Trying side-chain replacements in a minibinder against a prevent-host-death protein

The binder covers a mixed surface on the prevent-host-death protein of an Acidimicrobiaceae bacterium: a helical face rich in acidic side chains, the strands beside it, and several loops.

Target sequence: MMQYLSYTDTRSHLREVLDTAEAGLPIGIRRHDTLVSLVESGRLREILMDSRRLRRPEAVVEAGGWSVFLPGTPVAADGADLAEAVDEFVAALREYAEDWQARLRFAPNHQQHWPLVQLVSLASDADLAEWTRGSGP

Starting binder, 66 residues: MKKFSKKELRALIRRANEEEIELIAEYYEKAGLLPMAKKVKENLKKTSYYELPKEEVERLKKVIEE

Predicted starting complex, target first:
């Protein structure tokens, strides 16, 4: 059963709340009508990398070079070869996440991309490159 | 007229409205990057909340004409 603590209880027992989240146990905070779950960052990253809510990046080669793009999003990049296109795509992911947090999250057609922004924020460049190439799970 | 860097083009794509997306797609077509042109056009149904500055629109038009 999911535990949801008040703001006051969380403040008073912060170490225990963090220990619970680190152990992978259900833990959260209640704020009026909102429930907030705490999840250790590495576990959250793994969940998002495997999530079916995120489309997989796709790569295409044609005259003029390589293109890498994420279906259903405006995130895309190109390069002279695959390695360059993947590096450019990781940069494009970072640029999108930054722009999303600053501005695009207020636009209705961008709001749905919050899981991508979470993943990009949690992952290293190496993680994102491997995610892009499809080498992982 | 100065060409756009890859980073600049990606920034335009994220914010362009439907008409401006067509200009960006045309840029990619003339550069021979057809997969990028196709992907950019697919965003026509995803109207951005923002518009490009007029100077960037005019810069796109001029580079395309070359």

All structures and outcomes here come from computation, and none has been measured. Each trial makes a few replacements in the running best, initially the starting binder, and is compared with it. Target residues are always labelled as such; all others are the binder's.

Trial 1. The replacements are R10->N and Y50->P. R10, in helix 1, forms salt bridges with target E88 and E95 and rests on target A92. Y50, in a loop, lies against target R103 and L104 and hydrogen-bonds to the former's backbone. The pair renders the binder far less sticky in the prediction and is dropped. No reliable pose emerges; losing either the charge or the aromatic ring could be responsible.

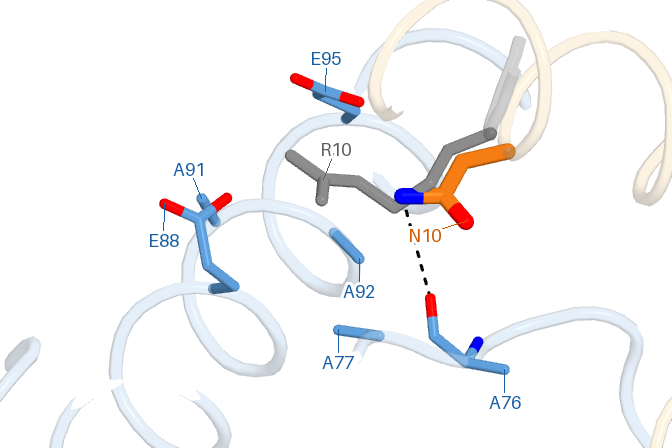
R10->N near target E88, A92 and E95, with the old side chain gray, the new one orange and target residues blue. Each close-up shows one of several predicted models, with close polar atoms joined by dashes; the description keeps to bonds found in a majority of the models.

Trial 2. R10->E reverses the charge facing target E88 and E95, while T47->S trims a helix 3 residue with a backbone hydrogen bond to target N109. Binding is evaluated for the pair, which is predicted to hurt it badly and is discarded. The binder cannot be placed confidently. Repulsion between glutamates is plausible, though T47->S may contribute.

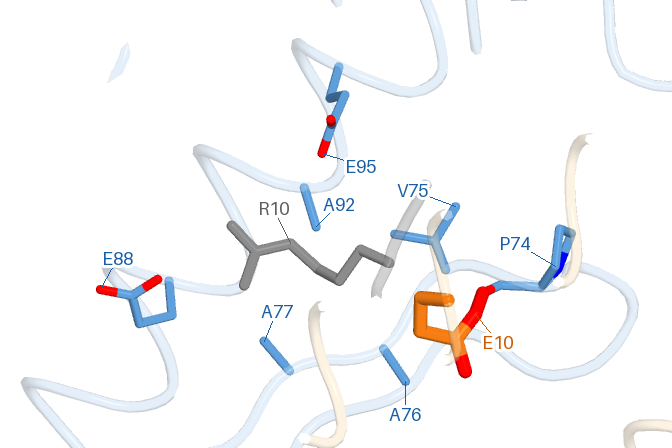
R10->E near target E88, A92 and E95.

Trial 3. R10->I puts a hydrophobic side chain in place of the salt-bridging arginine, and L34->K changes a helix 3 residue that grazes target E62. Together they greatly weaken predicted binding, so neither stays. The pose is uncertain. Isoleucine cannot pair with the acids, which may explain part of the loss.

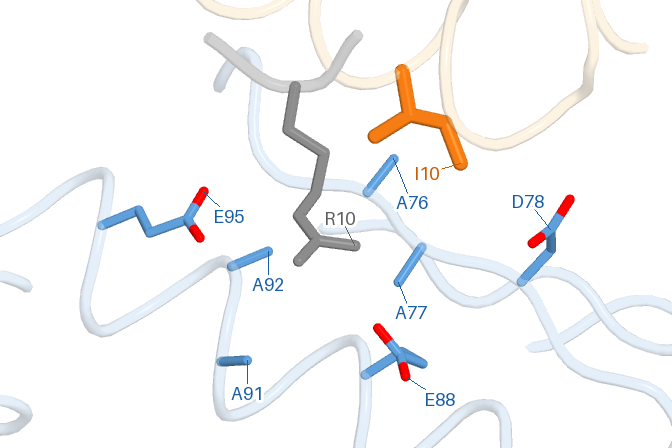
R10->I near target E88, A92 and E95.

Trial 4. The replacements are I13->L, R15->Y and E18->K. In helix 1, I13 brushes target P74, while R15 forms a salt bridge with target D99 but sits near the positive target R103. E18, in helix 2, has no lasting contact. The set makes the modelled binder stickier and becomes the running best. Y15 hydrogen-bonds to target D99 and lies against target D99, R103 and L104; L13 skims target P74 and A76, and K18 stays clear. Tyrosine probably helps by adding packing and removing repulsion, although it is not tested alone.

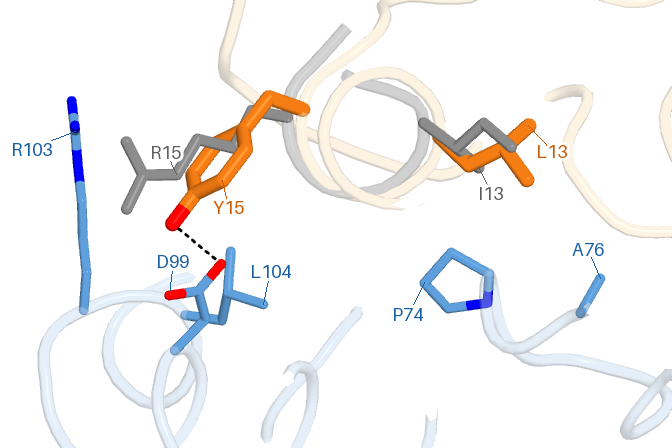
R15->Y and I13->L with target P74, A76, D99, R103 and L104.

Trial 5. K6->S changes a helix 1 lysine that pairs with target D78 and touches target E88, and R10->Y replaces the arginine bridging target E88 and E95. When evaluated, the pair hurts predicted binding severely and is set aside. No dependable pose is found, perhaps because two positive charges leave an acidic surface at once.

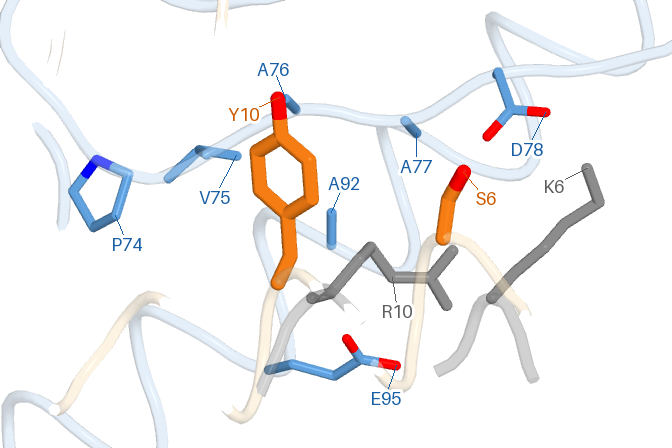
R10->Y and K6->S, laid onto the earlier design's pose, near target D78, A92 and E95.

Trial 6. G32->R changes a loop glycine that grazes target E62 and A63. N43->H, in helix 3, changes a residue lightly touching target F69 and P71 through T73. Predicted binding weakens sharply, and both are rejected. H43 gains packing and a hydrogen bond at target T73, but R32 only skims target E62, and L33 and M36 lose their contacts with that glutamate. The loop may need glycine's flexibility, or histidine may fit poorly.

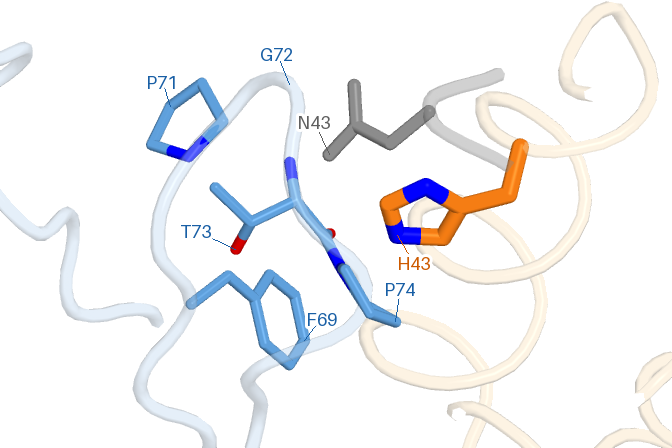
N43->H beside target F69, G72 and T73.

Trial 7. The replacements are Y15->R, M36->F and K46->S. Y15 contacts target D99, R103 and L104. In helix 3, M36 rests on target S67, A76 and A77, and K46 has a backbone hydrogen bond to target N109. The binder comes out far less sticky in the model, so the running best stands. R15 regains its salt bridge but again crowds the like charge of target R103, F36 misses target A77, and S46 loses contact. Any of these could matter.

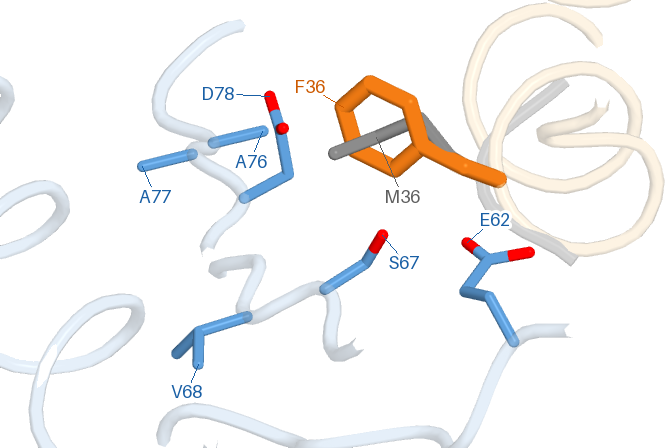
M36->F against target S67, A76 and A77.

Trial 8. R10->G removes the side chain bridging target E88 and E95. In helix 3, K39->Q changes a residue paired with target E58 and resting on target F69, and L44->E changes one lying on target T73 and P74. Evaluation predicts great harm to binding, and none is kept. The binder shifts: G10 only brushes target P74, and E44 loses contact. Q39 keeps target F69 and hydrogen-bonds to the backbone of target L70 and T73, apparently too little to offset the lost salt bridges.

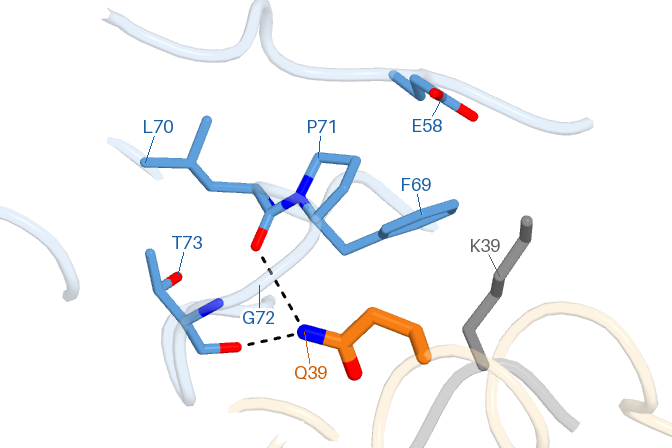
K39->Q with target E58, F69, L70 and T73.

Trial 9. E51->S and P53->S change two loop residues with no steady hold on the target. The pair strengthens predicted binding and joins the running best. Neither serine makes a lasting contact, so the contacts do not explain the gain. Altered loop flexibility or less negative charge near an acidic target are possibilities.

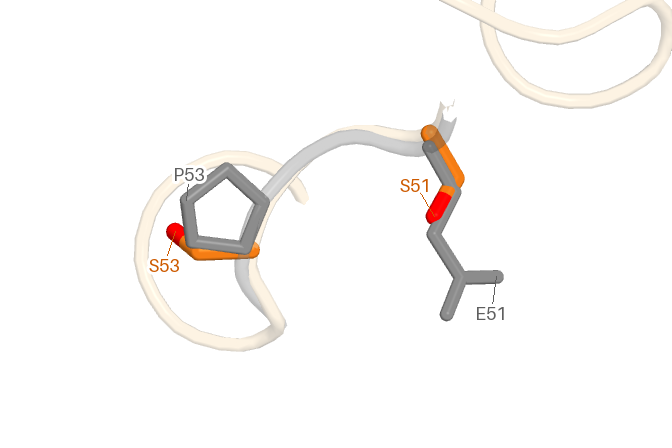
E51->S and P53->S, with no target residue close enough to be drawn.

Trial 10. The replacements are R14->I and E65->K. R14, in helix 1, forms salt bridges with target E95 and D99 and also lies against target P74, Y96 and L104. E65, in helix 4, is off the interface. The pair renders the binder less sticky by prediction and is dropped. I14 keeps the three hydrophobic neighbours but loses both acids, while K65 touches nothing. The missing salt bridges are the likely cost.

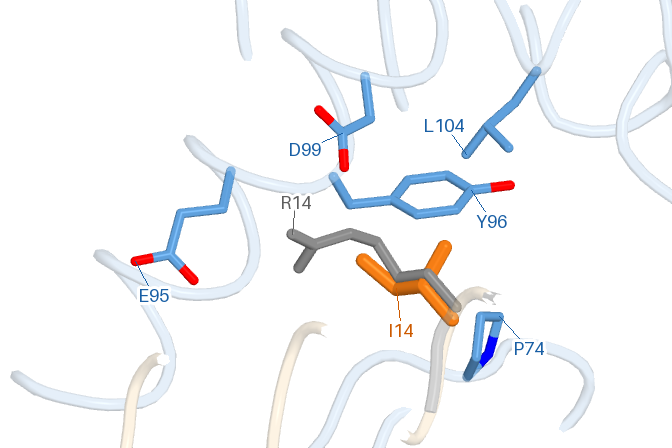
R14->I among target P74, E95, Y96, D99 and L104.

Trial 11. R14->I again replaces the arginine paired with target E95 and D99, this time with V63->I and E65->K, both at helix 4 positions clear of the target. Binding is evaluated for the trio, which is predicted to hurt it and is not retained. I14 packs as before, and Y15 gains a hydrogen bond to target R103. Adding I63, which makes no contact, does not recover the loss.

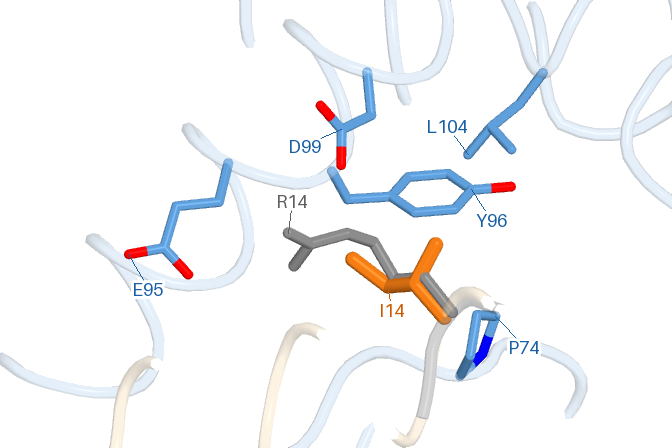
R14->I with target E95, Y96, D99 and L104.

Trial 12. The replacements are R10->K, L33->M and N43->E. R10 bridges target E88 and E95, loop residue L33 rests on target E62 and D78, and N43 touches target P71 and hydrogen-bonds to the backbone of target G72. They weaken computed binding greatly and are discarded. No convincing pose results. Lysine keeps the charge but may lack arginine's reach and broad hydrogen bonding; the other replacements could equally be responsible.

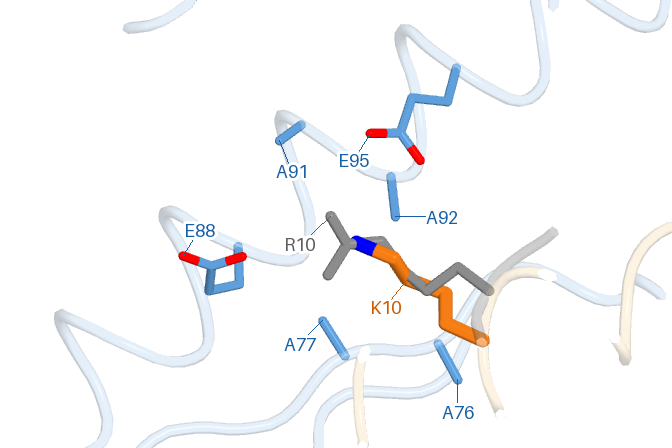
R10->K near target E88, A92 and E95.

Trial 13. M36->A, L44->V and Y49->E shorten three side chains. M36 lies on target S67, A76 and A77, L44 on target P74, and loop residue Y49 on target A107 and P108. The modelled binder becomes much less sticky, and the set is rejected. A36 merely grazes target S67, V44 still meets target P74, and E49 keeps only target P108. Reduced packing at positions 36 and 49 is a likely cause.

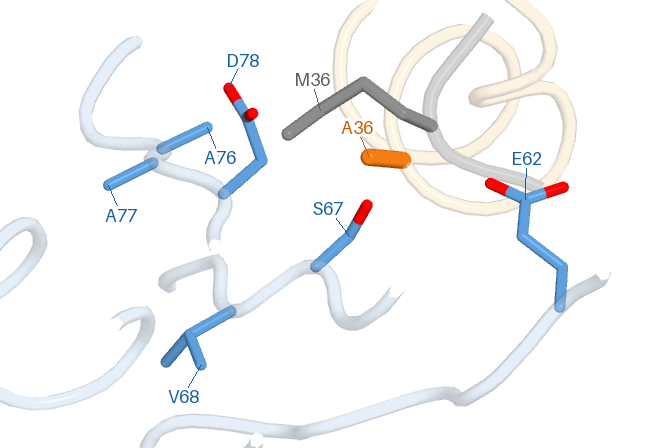
M36->A near target S67, A76 and A77.

Trial 14. R10->E reverses the charge at target E88 and E95, L33->I changes the residue on target E62 and D78, and K39->F changes the one on target F69. On evaluation, the set badly hurts predicted binding and is dropped. E10 sits on target A76 and A77, near the like charge of target D78. I33 makes only slight contact, and L34 and M36 lose backbone hydrogen bonds to target E62. F39 spreads over target F69, L70 and A76, seemingly without compensating.

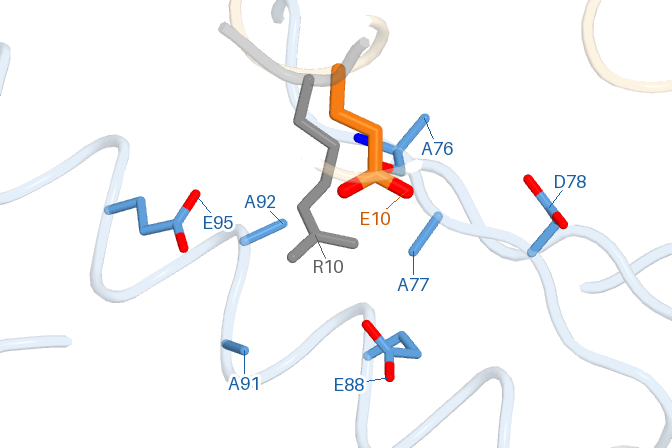
R10->E with target A76, A77, D78, E88 and E95.

Trial 15. The replacements are K6->V, K7->H and N43->H. K6 pairs with target D78 and touches target E88, neighbouring K7 rests on target E95, and N43 contacts target P71 and G72. Predicted binding falls steeply, so none is adopted. The pose cannot be trusted. Helix 1 may need its positive charges, though H43 was also part of the large predicted loss in trial 6.

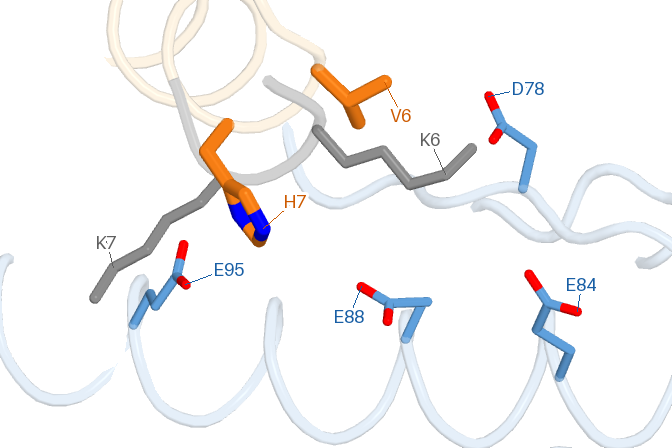
K6->V and K7->H near target D78, E84, E88 and E95.

Trial 16. L44->A shortens the residue resting on target P74, and E65->K reverses a charge away from the interface. The pair renders the binder stickier in the prediction and enters the running best. Neither new residue has a steady contact, but K46 now lies against target G72. Alanine may let helix 3 settle closer, or lysine may suit the acidic target; neither can be credited alone.

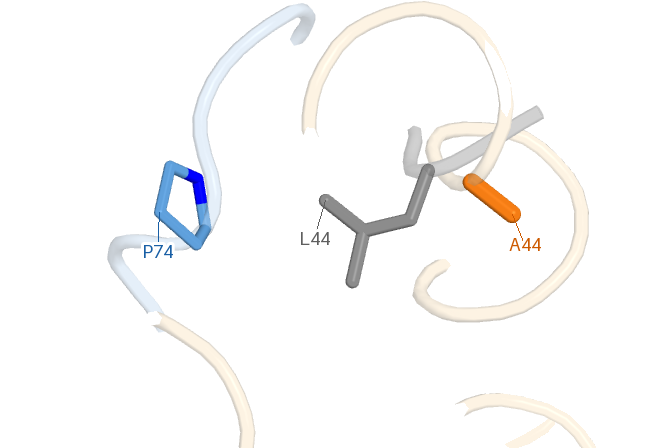
L44->A near target P74.

Trial 17. R14->K changes the arginine bridging target E95 and D99, and M36->L changes the methionine on target S67, A76 and A77. Binding is evaluated for this pair, which is predicted to harm it greatly and is discarded. No reliable pose remains. Both replacements preserve general chemistry, suggesting that exact shape matters at one or both positions.

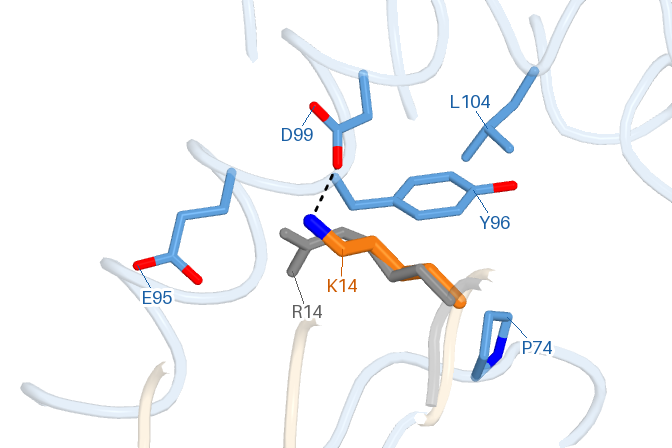
R14->K near target E95, Y96 and D99.

Trial 18. Y15->R, A44->L and S51->E restore three starting residues. Y15 contacts target D99, R103 and L104, while A44 and S51 have no steady partners. The set weakens predicted binding greatly and is not kept. R15 presses against the positive target R103 without pairing with target D99, and L44 and E51 make no lasting contact. N43 and K46 lose hydrogen bonds, though T47 gains one. The result fits a preference for tyrosine at 15 without isolating it.

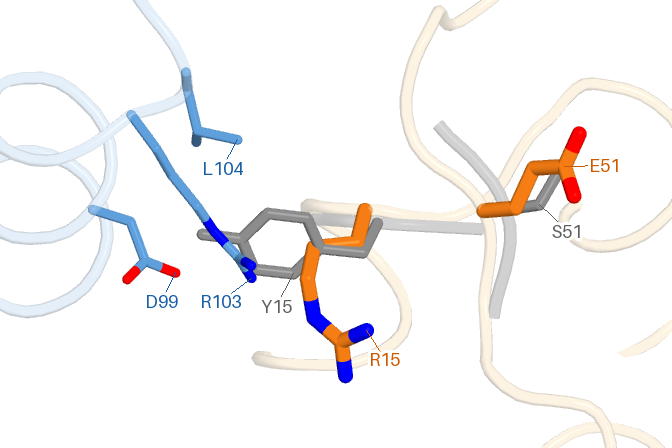
Y15->R and S51->E, shown with target D99, R103 and L104.

The overall best is the design from trial 16, carrying I13->L, R15->Y, E18->K, L44->A, E51->S, P53->S and E65->K. It is predicted to bind far better than the starting binder, with a confidently modelled interface.

Final binder: MKKFSKKELRALLRYANKEEIELIAEYYEKAGLLPMAKKVKENAKKTSYYSLSKEEVERLKKVIKE

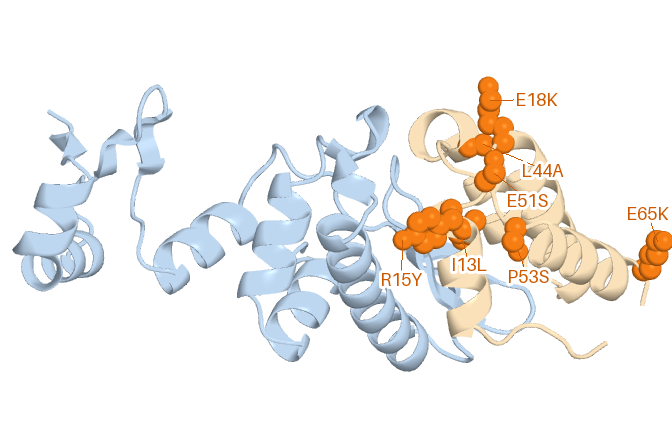
The whole final complex, with the target pale blue, the binder pale orange and side chains that differ from the start as orange spheres.

For this target, the predictions favor positive side chains along helix 1: K6 facing target D78 and E84, R10 facing target E88 and E95, and R14 facing target E95 and D99. Every variant lacking R10 or R14 fares worse, even with lysine substituted, though each also carries other replacements. At position 15 they favor tyrosine, which can hydrogen-bond to target D99 while lying against target R103 without repulsion.

Elsewhere, they favor flexible methionine at 36 over target S67, A76 and A77, with L33 and K39 nearby and the backbone hydrogen bonds to target E62 intact. Aromatic Y49 and Y50 cover target R103, L104, A107 and P108. Alanine at 44 and serines at 51 and 53 accompany predicted gains for less certain reasons. The predictions argue against removing or reversing the helix 1 charges, placing arginine beside target R103, and reshaping the side chain at 36.